# Mutating a minibinder against a PLAT/LH2 domain-containing protein from Nonomuraea

Target: MSSPNSTAITSIVARIATAPDDDDYATAKGSNMVFLGAAGREFRANRDDISTFEPESDNEYIFGEGANVTYPDQNDPRSTNLTLEHLNRNDVYIRYQTGNDSNESWRVERIDVTVTAANGSRVSYGVLAGRYKQWLGNEVGLKLSLNRR

Starting binder: MREFYIEVGENALKVVRPGKHGPDQYLVDPLNVEGESVQVFLRRRFSEEQRAEIRRQAKARLA

The predicted pose of the binder on its target:
């Protein structure tokens, strides 16, 4: 129902890549969780048909229009009328939550996020689009902030 | 070509070391570095000399 000039967010697409295993330290597996923070809300980046934490994986998580995530209605930016203003006023980040084994850590290769509004505007964020692989864990931080492009 | 180095960030030390398929980065909170679980984690991944430097820079950041 948004007008063509509306800044209402219609979709958020997160592309999340997990690095290969290290010879000495495996990346996280199993029941760990990832959340995307955007526009003052959190969205659970999970899909029933894949695991985010598979080494060398590179997966898309779509919220809102065209959603492919688990519990899409509970992870929909449209249900709380989020706009590009909400987006611009709040941090964009990934938050990792360990599962049953609090000693696990996740080796992140790259994160890219694209936000689309009803008026066709698109805003992009990214992190690690370079050379570093970031370890997240209870000992070395659970949050990875993204930079606007 | 950088091997091990530390960059001081706003809220954490960005600790970088070589890893398989490229360098690894860890965020070490100066306030938490002396904690037992953090030290166990760091001992698994860094040499004694590297850990001493991490702790030195963490202490300096809090000074």
């Amino acid at each position: 129902m948004s007008s063509p000039n509306s800044t209402a967010i219609t979709s958020i697409v997160a592309r999340i890549a997990t690095a290969p295993d290290d010879d000495d330290y495996a990346t996280a597996k199993g029941s760990n969780m990832v959340f995307l923070g955007a526009a003052g809300r959190e969205f659970r980046a999970n899909r029933d048909d894949i695991s985010t934490f598979e080494p060398e994986s590179d997966n898309e998580y779509i919220f809102g229009e065209g959603a492919n995530v688990t519990y899409p209605d509970q992870n929909d930016p449209r249900s709380t009328n989020l706009t590009l203003e909400h987006l611009n006023r709040n941090d964009v980040y990934i938050r990792y939550q360990t599962g049953n084994d609090s000693n696990e850590s996740w080796r992140v290769e790259r994160i890219d996020v694209t936000v689309t509004a009803a008026n066709g505007s698109r805003v992009s964020y990214g992190v690690l689009a370079g050379r570093y692989k970031q370890w997240l864990g209870n000992e070395v931080g659970l949050k990875l902030s993204l930079n606007r492009r | 070509m950088r091997e091990f180095y530390i960059e001081v960030g706003e809220n954490a030390l960005k600790v970088v070391r070589p890893g398989k398929h490229g360098p690894d980065q860890y965020l070490v909170d100066p306030l938490n570095v002396e904690g037992e679980s953090v030290q166990v984690f760091l001992r698994r991944r860094f040499s004694e000399e590297q850990r001493a430097e991490i702790r030195r820079q963490a202490k300096a950041r809090l000074a």

All structures and binding changes described here were predicted by computer, not measured in the lab.

## Design 1: Gln25Phe/Arg44Lys

Predicted affinity decreased sharply from the start, which remained the running best. Binder position 25 sits in the third strand, which pairs with the target's backbone at Lys133 and Trp135. Phenylalanine preserved that pairing and still lay against target Tyr132 and Gln134, but lost glutamine's hydrogen bonds to Gln134. Lys44, in the binder's helix, gained contact with target Tyr25, evidently too little to compensate.

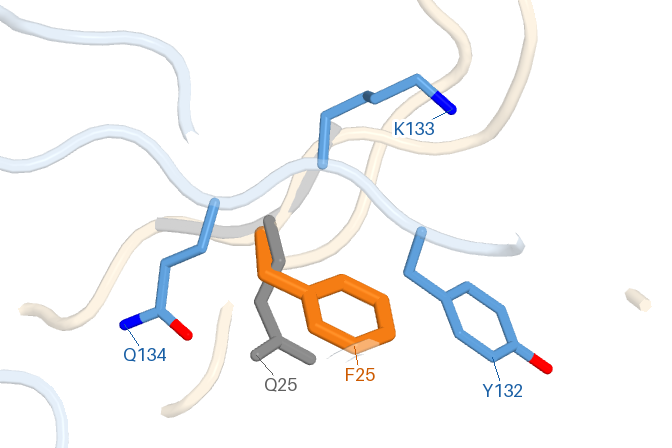
Gln25Phe near target Tyr132, Lys133 and Gln134, with the old side chain gray, the new one orange and target residues blue. Only one of the repeated predictions is pictured each time, with dashes for its possible hydrogen bonds; some don't hold up in repeat predictions, and the text doesn't count them.

## Design 2: Tyr26Leu/Phe41Val/Arg45Val

This design badly underperformed the running best in silico. Binder Tyr26 had hydrogen-bonded to target Trp135 and rested against it and Val140. From the helix, Phe41 had covered target Glu139 and Val140, and Arg45 had leaned on target Tyr25. The mutant could not be placed reliably, perhaps because the smaller side chains left this surface uncovered.

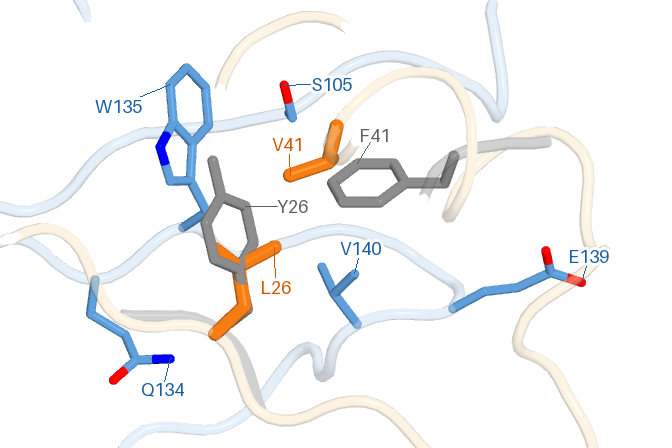
Tyr26Leu/Phe41Val with target Ser105, Gln134, Trp135, Glu139 and Val140.

## Design 3: Pro23Trp/Val38Lys/Arg45Met

The modelled interaction got weaker, so these mutations were dropped. In the binder's third strand, Trp23 kept proline's contacts with target Tyr132 and Lys133 and added a backbone hydrogen bond to Arg131. Met45 reached target Trp135 as well as Tyr25. However, Lys38 lost valine's contact with target Glu139 despite its complementary charge, and binder Tyr5 lost its hydrogen bond to target Tyr132.

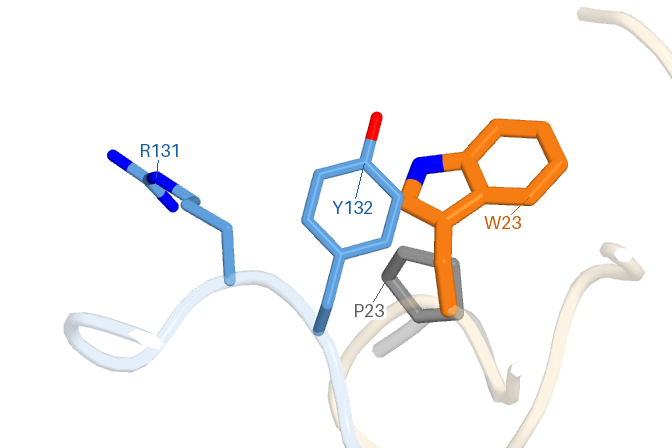
Pro23Trp beside target Arg131 and Tyr132.

## Design 4: Gly22Ser/Tyr26Glu

The pair was predicted to bind much worse than the running best, and its position on the target was uncertain. Glutamate put a charge where the binder's tyrosine ring had met target Trp135 and Val140, probably a poor match for those nonpolar side chains. Binder Gly22 had only grazed the target, but serine may have restricted the backbone entering the third strand.

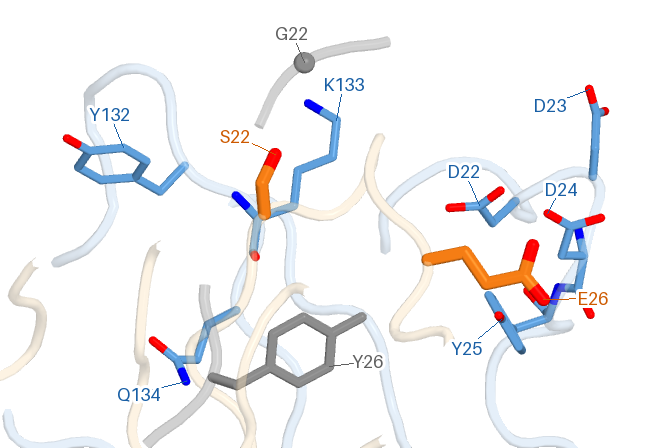
Tyr26Glu/Gly22Ser laid onto the earlier design's pose, with target Asp22, Asp23, Tyr25 and Tyr132 to Gln134.

## Design 5: Pro23Glu/Gln25Thr/Ser37Lys

A large decrease in predicted affinity left the running best unchanged. Binder Glu23 formed a salt bridge with target Arg131, while Lys37, like the serine before it, hardly reached the target. Thr25 maintained the strand pairing but lost both the contact with target Tyr132 and the hydrogen bonds to Gln134. Its short, branched side chain may have covered too little of that surface.

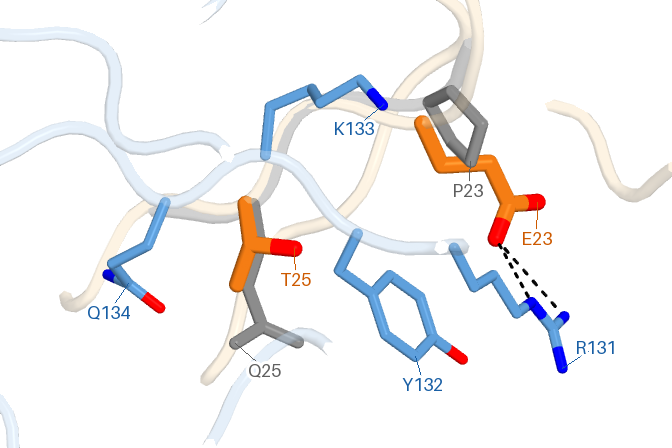
Gln25Thr/Pro23Glu alongside target Arg131 to Gln134.

## Design 6: Arg17Met/Lys20Arg/Gln25Met

Predicted affinity increased, and this became the running best. Met17, in the binder's second strand, gave up a salt bridge to target Asp22. In the following loop, Arg20 lost lysine's salt bridge to target Asp23 but kept the backbone hydrogen bond to Arg107. Met25 lay along target Tyr132 and Gln134 without glutamine's hydrogen bonds, and binder Arg44 settled against target Tyr25.

Those lost polar contacts were evidently dispensable here. Flexible, unbranched methionine may fit where phenylalanine and threonine did not, although no single mutation can take the credit.

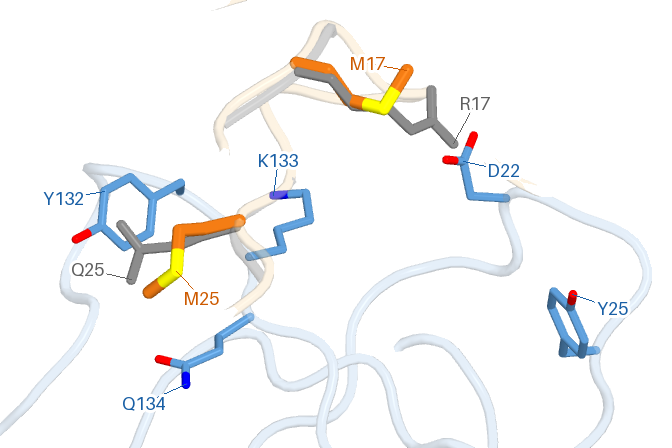
Gln25Met/Arg17Met with target Asp22, Tyr25 and Tyr132 to Gln134.

## Design 7: Val16Phe/Asp24Ser

This design outperformed the running best in silico and replaced it. Binder Val16, in the second strand, had by now only brushed target Tyr132, whereas phenylalanine rested against it. Binder Asp24 had formed a salt bridge with target Arg107 but sat close to the like charge of target Asp22. Serine hydrogen-bonded to both and retained a hydrogen bond to Trp135. Binder Gly22 also gained a backbone hydrogen bond to target Arg107. Better aromatic contact and relief of charge repulsion could both have contributed.

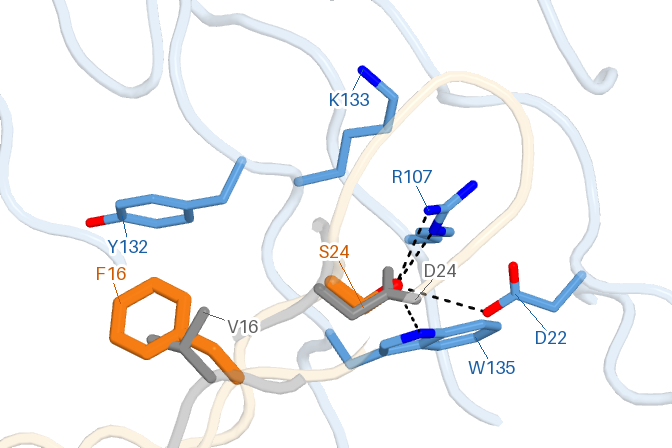
Asp24Ser/Val16Phe with target Asp22, Arg107, Tyr132, Lys133 and Trp135.

## Design 8: Arg20Gln/Arg44His

The modelled interaction became far weaker than that of the running best, design 7. The binder adopted a different pose, losing Arg20's backbone hydrogen bonds to target Asp22 and Arg107 and Arg44's to target Tyr25. Neither replacement made a lasting contact. Removing positive charge near the target's acidic loop, Asp21 to Asp23, may have contributed.

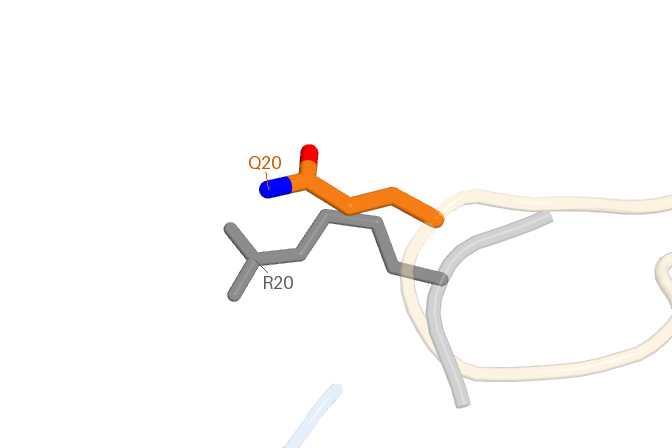
Arg20Gln with the old binder laid onto the new pose, and no target residue near enough to draw.

## Design 9: Pro23Leu/Phe41His

These mutations were predicted to bind worse and were not kept. Binder Leu23 reproduced proline's contacts with target Tyr132 and Lys133, though the neighboring loop shifted its hydrogen bonds. His41 still touched target Glu139 but no longer Val140, suggesting that the smaller, more polar ring covered this patch less well.

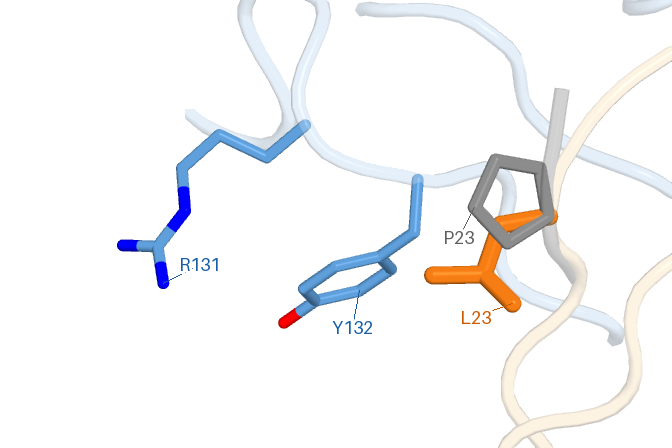
Pro23Leu next to target Arg131 and Tyr132.

## Design 10: Phe16Val/His21Arg/Phe41Asn

Predicted affinity decreased steeply relative to the running best, and no dependable binding arrangement emerged. The binder lost the rings that had met target Tyr132 (Phe16), Pro20 (His21, in the loop), and Glu139 and Val140 (Phe41). Valine at 16 had been workable earlier, making the other changes likelier causes.

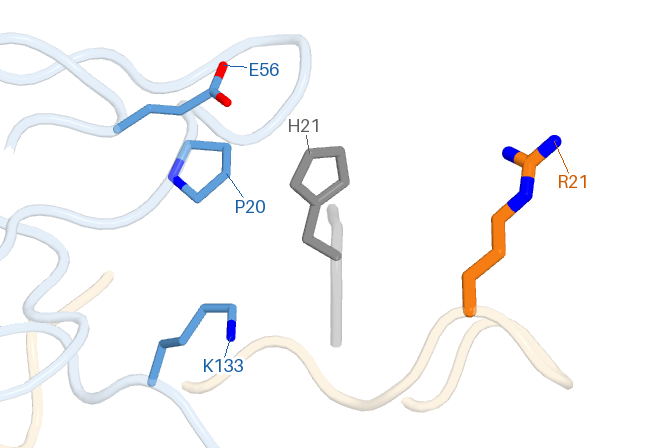
His21Arg laid onto the earlier design's pose, near target Pro20, Glu56 and Lys133.

## Design 11: Phe41Tyr/Arg44Tyr/Arg45Tyr

In silico, this design fell far short of the running best. Its placement was too uncertain to read new contacts. Both binder arginines had engaged target Tyr25, with Arg45 also hydrogen-bonding to Ser105. Tyrosines there removed positive charge and flexibility, while Tyr41 added a hydroxyl to the ring facing target Glu139 and Val140. Any of these could have hurt.

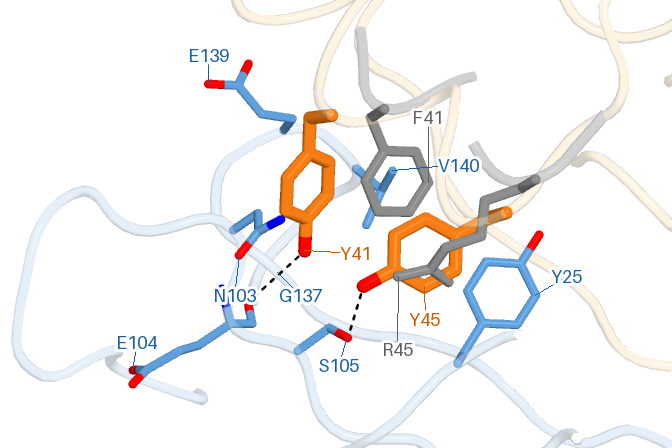
Phe41Tyr/Arg45Tyr amid target Tyr25, Asn103, Ser105, Glu139 and Val140.

## Design 12: Ser24Val/Met25Phe

The modelled interaction weakened greatly, leaving the running best in place and the mutant without a trustworthy pose. Valine's side chain cannot make the hydrogen bonds that binder Ser24 had offered target Asp22, Arg107 and Trp135. Phenylalanine at 25, as in design 1, may also have been too rigid beside target Tyr132 and Gln134.

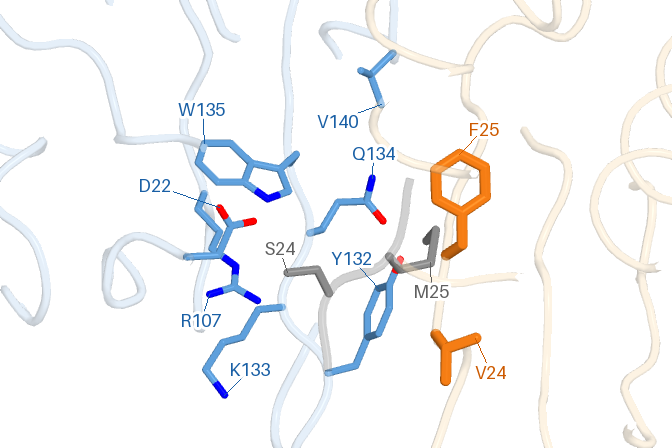
Met25Phe/Ser24Val with target Asp22, Arg107, Tyr132 to Trp135 and Val140.

## Design 13: Phe16Tyr/Arg20Lys/Arg44His

Predicted affinity was essentially unchanged, and design 7 remained the running best. Binder Tyr16 still met target Tyr132. Lys20 kept the backbone hydrogen bonds to target Asp22 and Arg107 and also touched Pro20. His44 preserved the backbone hydrogen bond to target Tyr25 and nestled against it. Since histidine was tolerated here, Arg20Gln looks the likelier source of the loss in design 8.

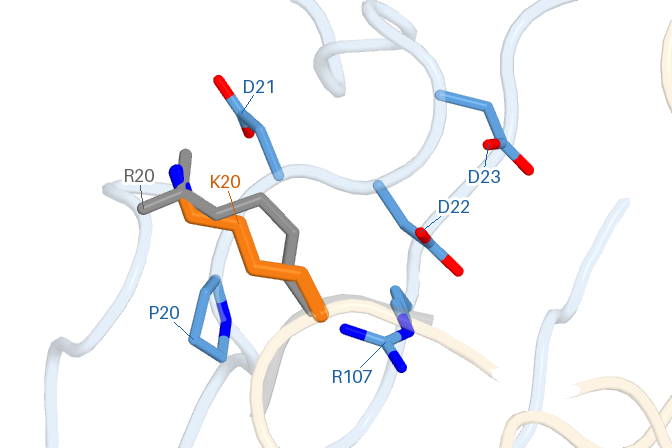
Arg20Lys beside target Pro20 to Asp23 and Arg107.

## Design 14: Gly19Pro/Arg44Lys

This pair was predicted to bind far worse than the running best, with no settled pose. Binder Gly19, at the end of the second strand, had only skimmed target Asp22 and Arg107, so lost contacts explain little. Proline may have distorted the adjoining loop. Lys44 kept the positive charge near target Tyr25, but it also appeared in design 1 and cannot be cleared.

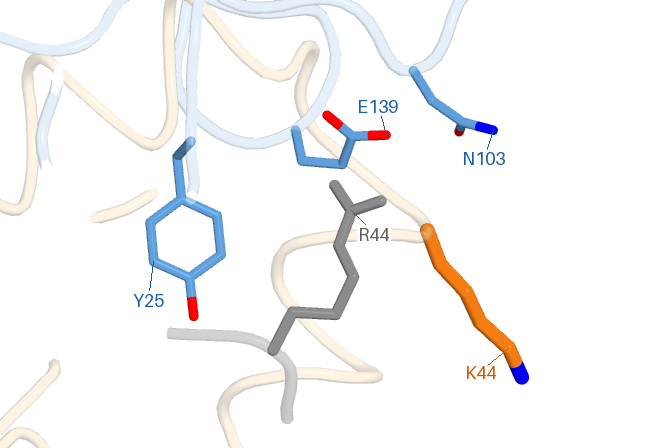
Arg44Lys laid onto the earlier design's pose, with target Tyr25, Asn103 and Glu139.

## Design 15: Arg20Asn/Ser24Val/Met25Gln

The combination heavily underperformed the running best in silico and could not be positioned with confidence. Glutamine at binder position 25 had been compatible with the starting interface. Suspicion therefore falls more on losing the positive charge near the target's acidic loop and, again, the serine hydroxyl between target Asp22 and Arg107.

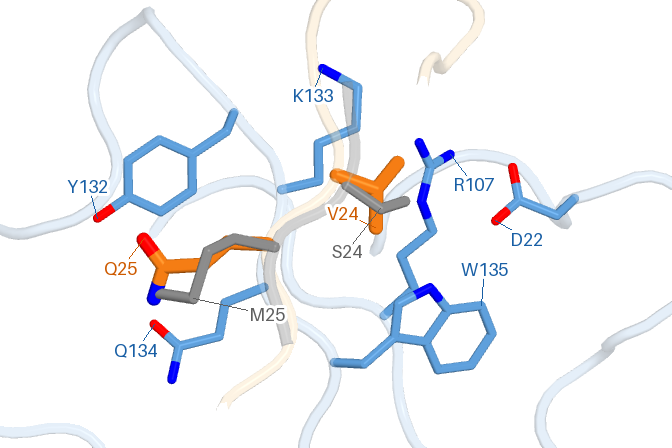
Met25Gln/Ser24Val laid onto the earlier design's pose, with target Asp22, Arg107 and Tyr132 to Trp135.

## Design 16: Phe16Tyr/Phe41Met

Predicted affinity decreased drastically against the running best, and the binder's location became unclear. Binder Tyr16 had been tolerated against target Tyr132 in design 13, which points toward Phe41Met without proving it. Methionine is hydrophobic too, but target Glu139 and Val140 may favor a flat, rigid ring.

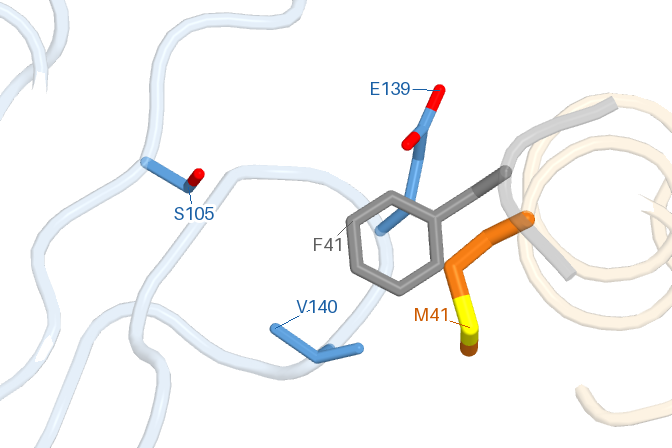
Phe41Met near target Ser105, Glu139 and Val140.

## Design 17: Val38Tyr/Arg45Glu

The modelled interaction was much weaker than the running best's, and no reliable complex formed. Binder Val38 had made only glancing contact with target Glu139, so tyrosine may have crowded that edge. Glu45 reversed the charge of the side chain that had met target Tyr25 and Ser105, plausibly unwelcome on a surface with several acidic residues.

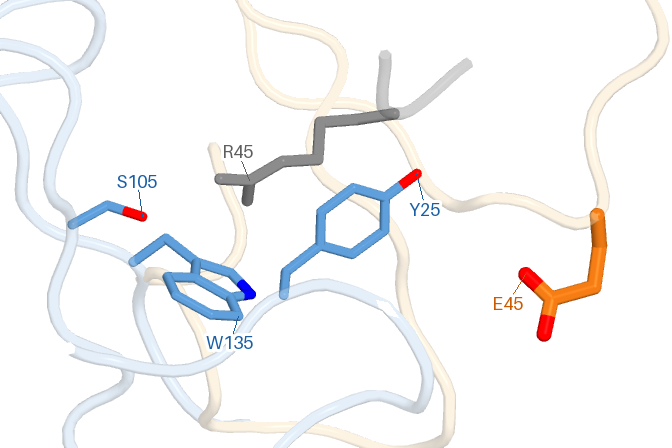
Arg45Glu laid onto the earlier design's pose, with target Tyr25, Ser105 and Trp135.

## Design 18: Arg20Gln/Met25Thr/Tyr26Met

This design was predicted to bind much worse than the running best. Binder Thr25 kept the strand pairing and touched target Tyr132 and Gln134. Met26 still met target Trp135 and Val140 but lost tyrosine's hydrogen bond. Gln20 touched target Asp22 without the former backbone hydrogen bonds, and binder Ser24 lost its bonds to target Asp22 and Trp135. The eroded polar network may explain the decline.

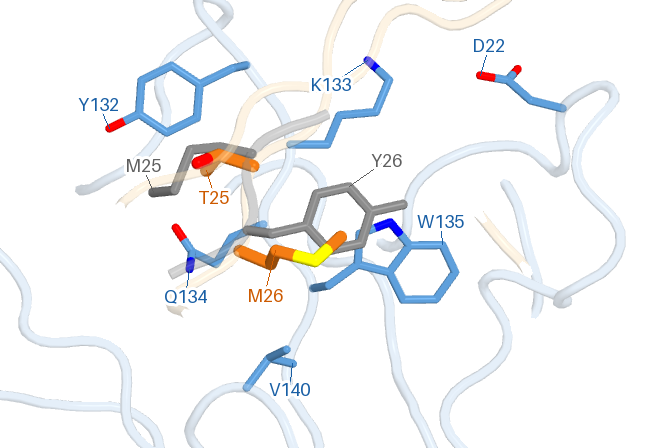
Met25Thr/Tyr26Met with target Asp22, Tyr132 to Trp135 and Val140.

## The overall best design

Design 7 was best overall, carrying Val16Phe/Arg17Met/Lys20Arg/Asp24Ser/Gln25Met. It was predicted to bind better than the start, with a confidently modelled interface.

Final binder: MREFYIEVGENALKVFMPGRHGPSMYLVDPLNVEGESVQVFLRRRFSEEQRAEIRRQAKARLA

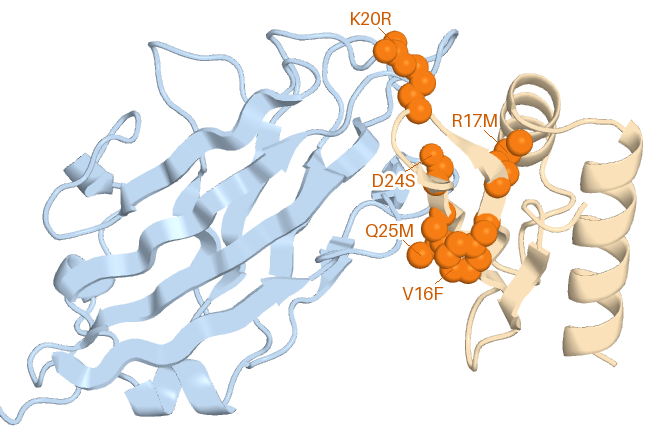
The whole final complex, target pale blue and binder pale orange, with side chains that differ from the start as orange spheres.

## What this target wants from a binder

The predictions favor a binder strand paired with the target's backbone at Lys133 and Trp135. Because mutations always came in groups, the side-chain preferences are inferences.

Along that strand, the models favor Pro23 against target Tyr132, a small, neutral hydrogen-bonding residue such as Ser24 between target Asp22 and Arg107, and a long, unbranched one such as Met25 over target Tyr132 and Gln134. Binder Tyr26 supplies both a ring and a hydrogen bond for target Trp135.

Around the strand, they favor phenylalanine or tyrosine at binder position 16 against target Tyr132, and arginine or lysine at 20 near the acidic loop. In the helix, Phe41 suits target Glu139 and Val140, and Arg45 suits target Tyr25 and Ser105.

The predictions argue against valine at binder position 24, threonine or phenylalanine at 25, neutral amides at 20, and disturbing the glycines flanking the loop. Every design that replaced Pro23, Tyr26, Phe41 or Arg45 was predicted to bind worse, and an added salt bridge was no guarantee of a gain.